# Editing an antibody Fv against dTDP-4-dehydrorhamnose 3,5-epimerase

The target is dTDP-4-dehydrorhamnose 3,5-epimerase from Cytophagales.

Target sequence: MKKLDSFPGGAFLFESHHFEDERGIFLKVFNTDNSFLNDYTVRQINYVTSVEKHTLRGLHYQRDTNAESKIFRVISGAAQVAFVDVRTDSPTYLQASTVVLDNPKRAVAIPRGFATGYLTLTAHTVMLYLADNDYNVGAEAGLLWNDPKLNINWQIKNPILSEKDKGWSIVSN

Starting Fv, numbered sequentially along each chain: VH: EVQLQESGAELMKPGASVKISCKATGYTLTEYYTEWIKQRPGHSLEWIGEIFLKFDDIYYNEKVKGKVTFTADASSNTAYMQLSSLTSEDSAVYYCARDKRTIDYWGQGTTLTVSS VL: DIELTQSPATLSVTPGDSVSLSCRASQSIYYNLHWYQQKSHESPRLLIKYTSSLESGIPSRFSGSGSGTDFTLSINSVETEDFGVYFCQQPETKPWTFGGGTKLDIK

Co-folded model of the target and the binder:
Amino acid sequence: MKKLDSFPGGAFLFESHHFEDERGIFLKVFNTDNSFLNDYTVRQINYVTSVEKHTLRGLHYQRDTNAESKIFRVISGAAQVAFVDVRTDSPTYLQASTVVLDNPKRAVAIPRGFATGYLTLTAHTVMLYLADNDYNVGAEAGLLWNDPKLNINWQIKNPILSEKDKGWSIVSN
Amino acid sequence: EVQLQESGAELMKPGASVKISCKATGYTLTEYYTEWIKQRPGHSLEWIGEIFLKFDDIYYNEKVKGKVTFTADASSNTAYMQLSSLTSEDSAVYYCARDKRTIDYWGQGTTLTVSS
Amino acid sequence: DIELTQSPATLSVTPGDSVSLSCRASQSIYYNLHWYQQKSHESPRLLIKYTSSLESGIPSRFSGSGSGTDFTLSINSVETEDFGVYFCQQPETKPWTFGGGTKLDIK
């Protein structure tokens, strides 16, 4: 595994171990025997499909002890992933970053205490993501995807969202 | 410096067609929406539609169905709007504008006058 | 289509006055409302995006508030350069729509 890029607050893009031959590709989606994922305890693996291009999911996080670190990988299609540091005592608090995932060999790892989401760039995009904590509906929280204070540089101005994701509050001054 | 330069004022007869150009400088046209907006004297701003070449997205206001065609040329960094079958109701100022999250830069406007 | 109703249609003030302009949406647009200024013989200019975020280069005397269906543009201590027409605009649901405008005139 090889780090390709780093982002404010400790998120990073990496390329997974893979082999290609005339039959196709073999890809190690997750393993612990090889450095920076060895302490990652997988609690969830989620397979998410989006029928329409320009579908946006997020921004989501879980509060306090239910916080989760996530690893996002696009299995098919392409997505712009966004992540925002919501740790109130962090020097990178409310800083947002984005990365495009359009190659299943690459993934982005996002620390605990970030709100996360993604915008699909193709129809029938398949996102696979890992989380290191269990889902807890009582700890669920979110940020508004287009909150002007976050200043997220989404590639599309009017994506398809759920009513829940349209309804998150803007960040208070 | 971001700028949108529209083609000059047009005086047209009913039933004719006109093509308005919008040349972008200071940014790459294919990375932004180009909005087209109509303003008749004494009326508010009226959204005509938009084009976004990156994803081959073109959207028209239903009210202008069949009247308007958007095109763009990435090599000249220029967007175009063609209006057909002109009537006096098409007399207005027409703006092109840049949009990614908000409409942040506007062309100077093209005045179209349709009279017999 | 989402209708945006602006009030008042005209507001006559003296420089130094503070004013509030109303924009109401026919259905919830959440925080998706922008404000533009248009001076005579000029193109519109973006003032405020997403209800309350001031565009770069716009004076701090401008502010915006609201959510859902009820929105307000406020100008603290109007200056002579502020006279013109103010439009609200929603990018929530196509077709994108503008309000009818509020004309800010000198008294």

All structures and binding outcomes here are computed predictions, not measurements.

## Design 1: heavy-chain p.Asp99Glu

Bottom line on p.Asp99Glu: much poorer predicted binding. In CDR-H3, Asp99 lies against target Lys157 and forms a salt bridge with it. Glutamate keeps the charge, yet the Fv can no longer be placed reliably, suggesting little room for an extra methylene. The starting Fv remains the working design.

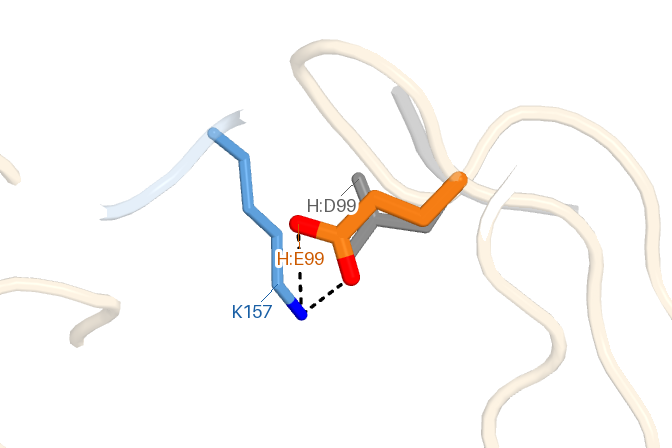
Heavy-chain p.Asp99Glu, with the old side chain in gray, the new one in orange and target Lys157 in blue. Only one of the repeated predictions is pictured each time, with dashes for its possible hydrogen bonds; some don't hold up in repeat predictions, and the text doesn't count them.

## Design 2: heavy-chain p.Asp99Trp

In the presence of p.Asp99Trp, modelled binding appears greatly diminished. Tryptophan replaces the charge facing target Lys157 with a bulky ring, and no dependable pose emerges. Both size and lost charge may contribute.

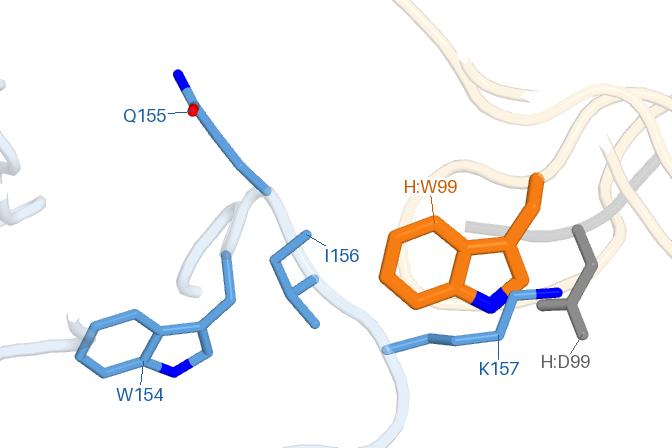
Heavy-chain p.Asp99Trp with target Trp154, Gln155, Ile156 and Lys157.

## Design 3: heavy-chain p.Arg101Gln

Flagging p.Arg101Gln: predicted to bind more tightly than the working design. Arg101 in CDR-H3 hydrogen-bonds to target Asn151, whereas glutamine bonds to the backbone of target Ile156 and rests against Lys157. A shorter, neutral side chain may sit more comfortably beside that lysine. The edit is carried forward.

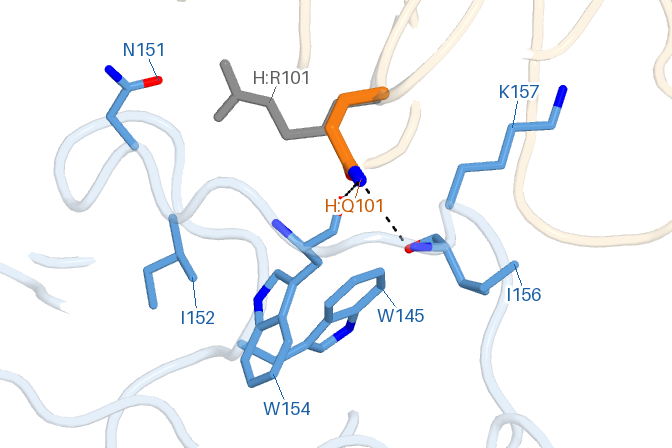
Heavy-chain p.Arg101Gln with target residues including Asn151, Ile156 and Lys157.

## Design 4: light-chain p.Ser53Gly

The upshot of p.Ser53Gly is improved predicted binding. Ser53 in CDR-L2 sits against target Pro148, which glycine only grazes, and heavy-chain Gln101 stops packing against target Lys157. These losses do not explain the gain. The edit joins the working design.

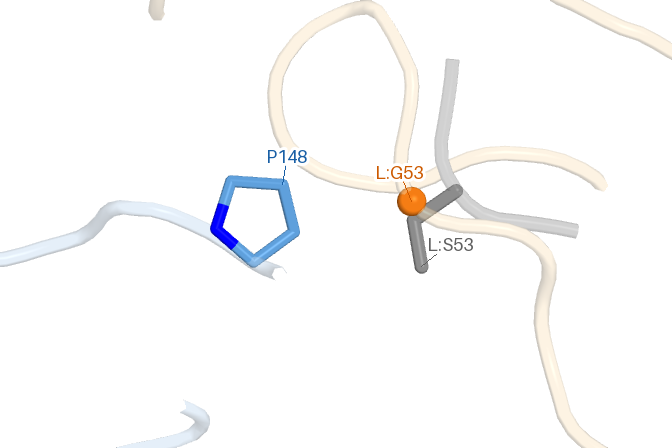
Light-chain p.Ser53Gly with target Pro148.

## Design 5: heavy-chain p.Asp99Tyr

With p.Asp99Tyr, computed binding appears sharply reduced. Tyrosine cannot reproduce the salt bridge to target Lys157, and the pose becomes uncertain. As with glutamate and tryptophan, crowding is a plausible cause.

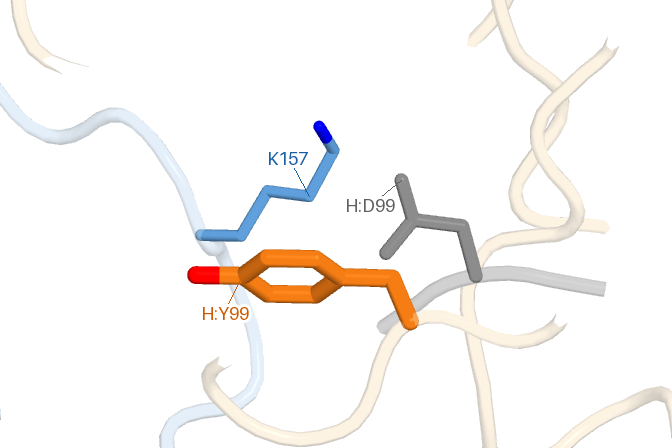
Heavy-chain p.Asp99Tyr with target Lys157.

## Design 6: light-chain p.Lys49Tyr

Flagging p.Lys49Tyr: predicted to be looser than the working design. This framework lysine only brushes target Pro148 and Asn151, while tyrosine packs against target Pro148 and Ile170.

The pose shifts, and heavy-chain Gln101 gains contacts with target Asn146, Pro148 and the Ile152 backbone. However, heavy-chain Tyr33 leaves target Ile156, and heavy-chain Lys54 and Phe55 lose their hydrogen bonds to target Gln155 and Lys53, respectively. The losses seem to outweigh the new packing.

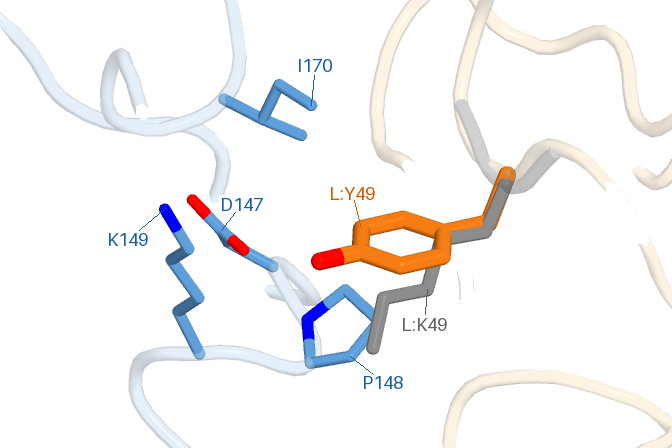
Light-chain p.Lys49Tyr with target Asp147, Pro148, Lys149 and Ile170, the old binder overlaid on the new pose.

## Design 7: heavy-chain p.Phe55Asn

Bottom line on p.Phe55Asn: far poorer predicted binding. Phe55 in CDR-H2 covers target His54, Leu121 and Ile156, and its backbone hydrogen-bonds to target Lys53. The small, polar asparagine keeps only the His54 contact, probably leaving nonpolar surface uncovered. Contacts also disappear from heavy-chain Tyr33 to target Ile156, heavy-chain Lys54 to target Gln155, and light-chain Glu92 to target Asn158.

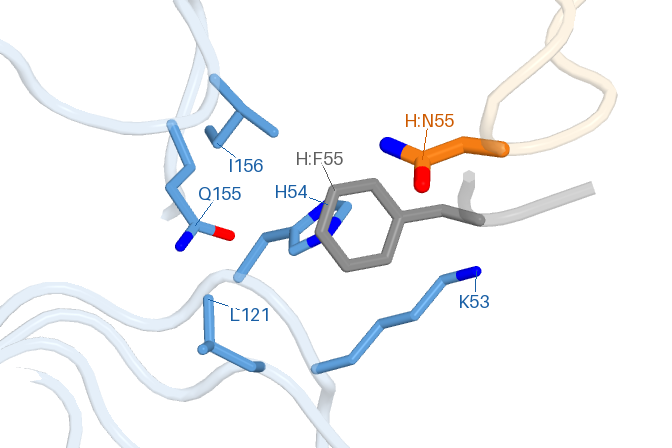
Heavy-chain p.Phe55Asn with target Lys53, His54, Leu121, Gln155 and Ile156.

## Design 8: heavy-chain p.Phe55Leu

In the presence of p.Phe55Leu, modelled binding appears greatly diminished. Leucine scarcely reaches target His54 and Ile156, and the same heavy-chain Tyr33 and Lys54 contacts are lost. Hydrophobicity alone seems insufficient, so the ring's reach and flat face probably matter.

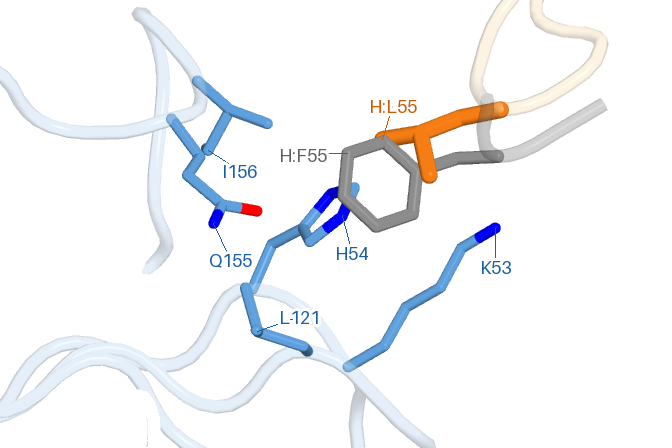
Heavy-chain p.Phe55Leu with target Lys53, His54, Leu121, Gln155 and Ile156.

## Design 9: heavy-chain p.Tyr33Trp

The p.Tyr33Trp variant is expected to bind far more loosely than the working design. Tyr33 in CDR-H1 lies against target Ile156 and Lys157. Tryptophan yields no trustworthy pose, perhaps because its larger ring does not fit there.

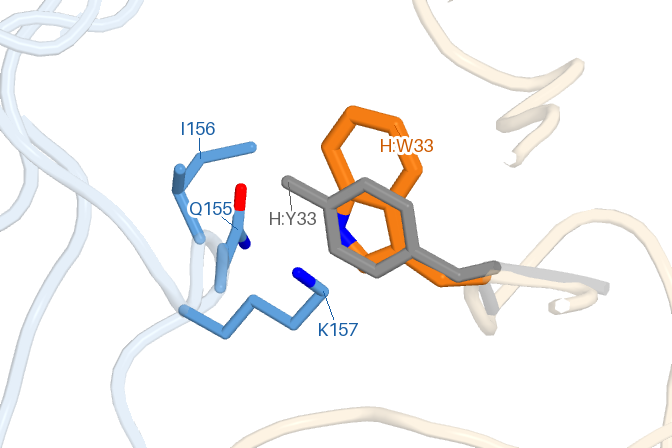
Heavy-chain p.Tyr33Trp with target Gln155, Ile156 and Lys157.

## Design 10: light-chain p.Ser52Asp

Bottom line on p.Ser52Asp: much poorer computed binding. Ser52 in CDR-L2 only skims target Pro148 and Ile170. Aspartate does likewise and also grazes target Asn173, while light-chain Lys49 settles against Pro148. These small changes do not account for so large a drop.

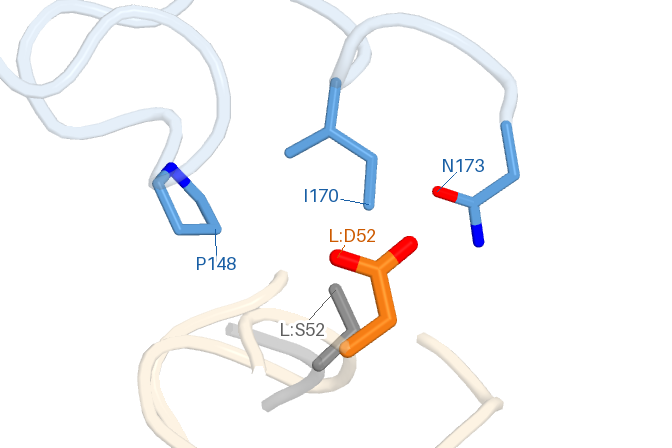
Light-chain p.Ser52Asp with target Pro148, Ile170 and Asn173.

## Design 11: heavy-chain p.Lys54Arg

With p.Lys54Arg, predicted binding appears essentially unaffected. Both long, basic side chains hydrogen-bond from CDR-H2 to target Gln155, which may explain the tie. The working design keeps lysine.

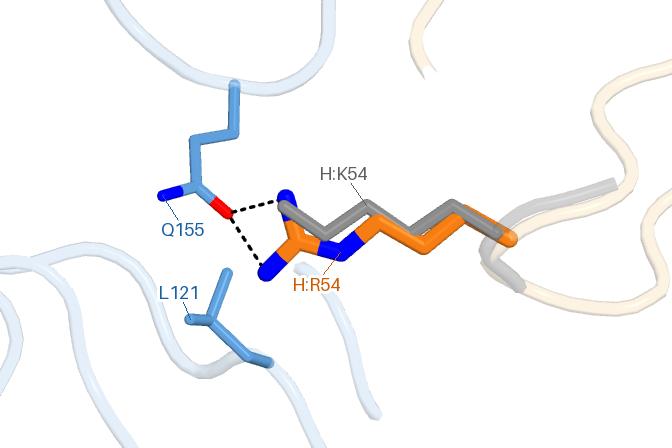
Heavy-chain p.Lys54Arg with target Leu121 and Gln155.

## Design 12: light-chain p.Pro91Asp

Flagging p.Pro91Asp: predicted to bind about as well as the working design. Pro91 in CDR-L3 makes marginal contact with target Asn158, whereas aspartate lies against target Lys157 and forms a salt bridge. Heavy-chain Glu35 and Glu50 lose their bridges to that lysine, and light-chain Glu92 loses its backbone bond to target Asn158. The exchange seems to cancel out, and proline stays.

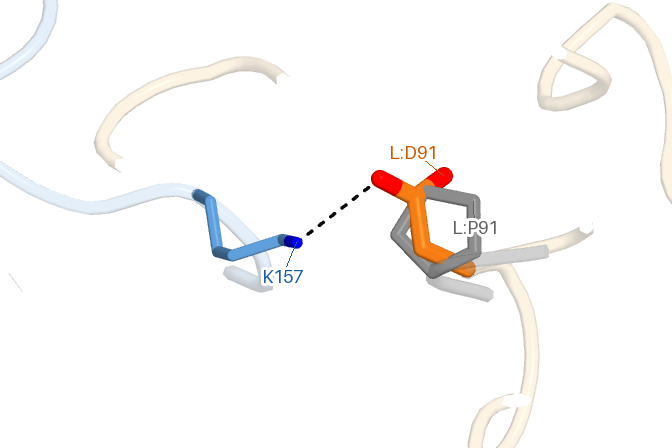
Light-chain p.Pro91Asp with target Lys157.

## Design 13: light-chain p.Tyr31Asn

Bottom line on p.Tyr31Asn: improved predicted binding. Tyr31 in CDR-L1 rests on target Leu144 and Ile170. Asparagine keeps the Leu144 contact and adds a hydrogen bond to target Asn146, suggesting that a compact amide suits this partly polar patch.

Elsewhere, the light-chain Pro91 backbone gains a bond to target Asn158, and heavy-chain Gln101 moves its bond from the backbone of target Ile156 to that of Ile152. The edit is carried forward.

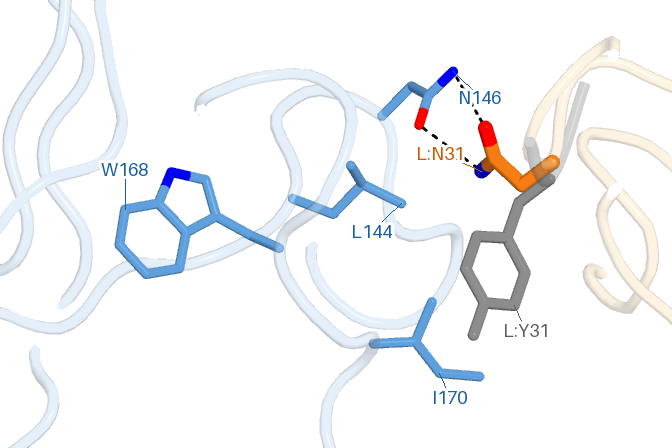
Light-chain p.Tyr31Asn with target Leu144, Asn146, Trp168 and Ile170.

## Design 14: light-chain p.Tyr30Asn

In the presence of p.Tyr30Asn, modelled binding appears diminished. Tyr30 in CDR-L1 hydrogen-bonds to target Glu163 and lies along Lys166. Asparagine, apparently too short, only brushes that lysine. Light-chain Asn32 loses its bond to target Asn146, and light-chain Glu92 its salt bridge to Lys166. A new bond from heavy-chain Tyr33 to the target Lys157 backbone does not seem to compensate.

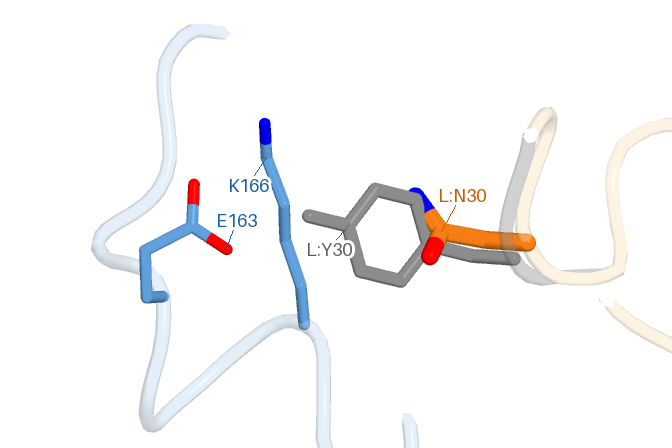
Light-chain p.Tyr30Asn with target Glu163 and Lys166.

## Design 15: heavy-chain p.Asp99Gly

The p.Asp99Gly variant is expected to bind more loosely than the working design. Glycine gives up the packing and salt bridge with target Lys157 and makes no lasting contact. The drop is smaller than with the larger replacements, although those start from earlier designs. A gap may therefore cost less than crowding.

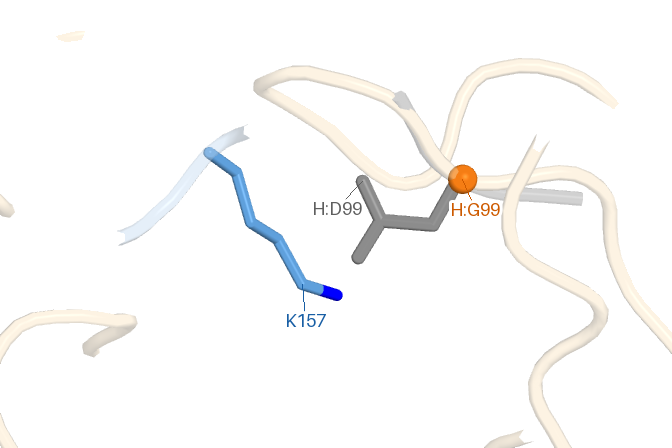
Heavy-chain p.Asp99Gly with target Lys157.

## Design 16: light-chain p.Tyr30Met

The upshot of p.Tyr30Met is poorer predicted binding. Methionine preserves packing against target Lys166 but not the bond to Glu163. The same light-chain Asn32 and Glu92 contacts vanish as with asparagine, and light-chain Asn31 leaves target Leu144. This position seems to need both reach and a hydrogen-bond donor.

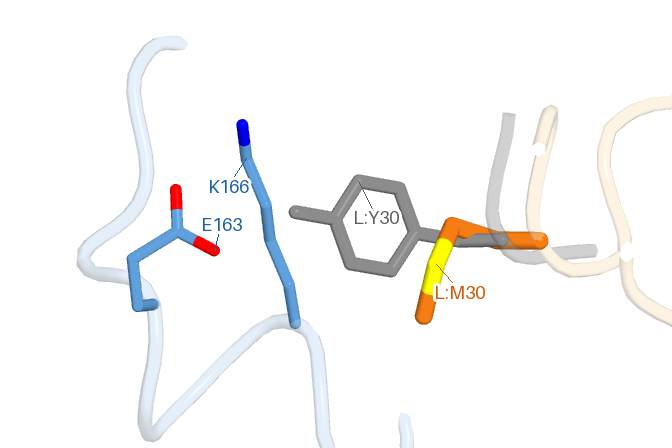
Light-chain p.Tyr30Met with target Glu163 and Lys166.

## Design 17: light-chain p.Pro95Thr

With p.Pro95Thr, computed binding appears greatly diminished. Neither residue at this CDR-L3 position consistently touches the target. Even so, backbone hydrogen bonds are lost from heavy-chain Lys100 to target Lys157 and from light-chain Glu92 to target Asn158, while heavy-chain Gln101 switches from target Ile152 back to Ile156. Proline probably acts indirectly by holding the loop's shape.

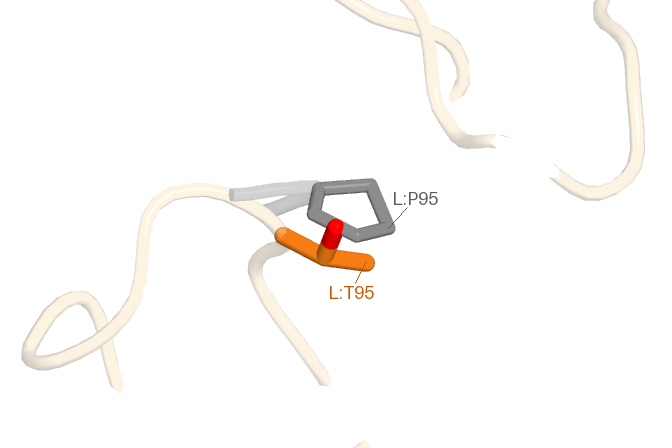
Light-chain p.Pro95Thr, with no target residue near enough to draw.

## What the predictions favor

The best design combines heavy-chain p.Arg101Gln with light-chain p.Ser53Gly and p.Tyr31Asn. It is predicted to bind far better than the starting Fv, with a confidently modelled interface.

Final sequence: VH: EVQLQESGAELMKPGASVKISCKATGYTLTEYYTEWIKQRPGHSLEWIGEIFLKFDDIYYNEKVKGKVTFTADASSNTAYMQLSSLTSEDSAVYYCARDKQTIDYWGQGTTLTVSS VL: DIELTQSPATLSVTPGDSVSLSCRASQSIYNNLHWYQQKSHESPRLLIKYTSGLESGIPSRFSGSGSGTDFTLSINSVETEDFGVYFCQQPETKPWTFGGGTKLDIK

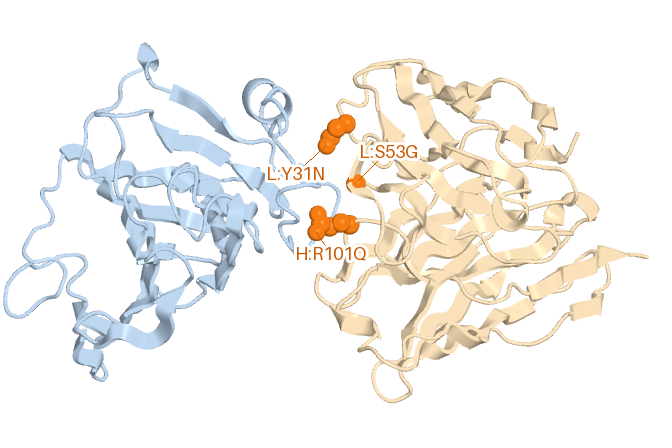
The final complex, with the target in pale blue, the binder in pale orange and side chains that differ from the start as orange spheres.

The modelled interface centers on target Lys157. Heavy-chain Glu35, Glu50 and Asp99 pair with its charge, while heavy-chain Tyr33 and light-chain Trp96 pack against it. The predictions favor a short acid at heavy-chain 99 and tyrosine over tryptophan at heavy-chain 33.

Around this center, they favor heavy-chain Phe55 against target His54, Leu121 and Ile156, and light-chain Tyr30 spanning target Glu163 and Lys166. Neutral amides suit heavy-chain 101, facing the target backbone, and light-chain 31, facing target Asn146. Heavy-chain 54 accepts lysine or arginine, and glycine is preferred at light-chain 53 for unclear reasons.

The predictions argue against enlarging heavy-chain Asp99 or removing its side chain, giving up the ring of heavy-chain Phe55 or light-chain Tyr30, and introducing light-chain Tyr49, Asp52 or Thr95. Another acid beside target Lys157, at light-chain 91, brings no predicted gain, apparently because it displaces existing salt bridges.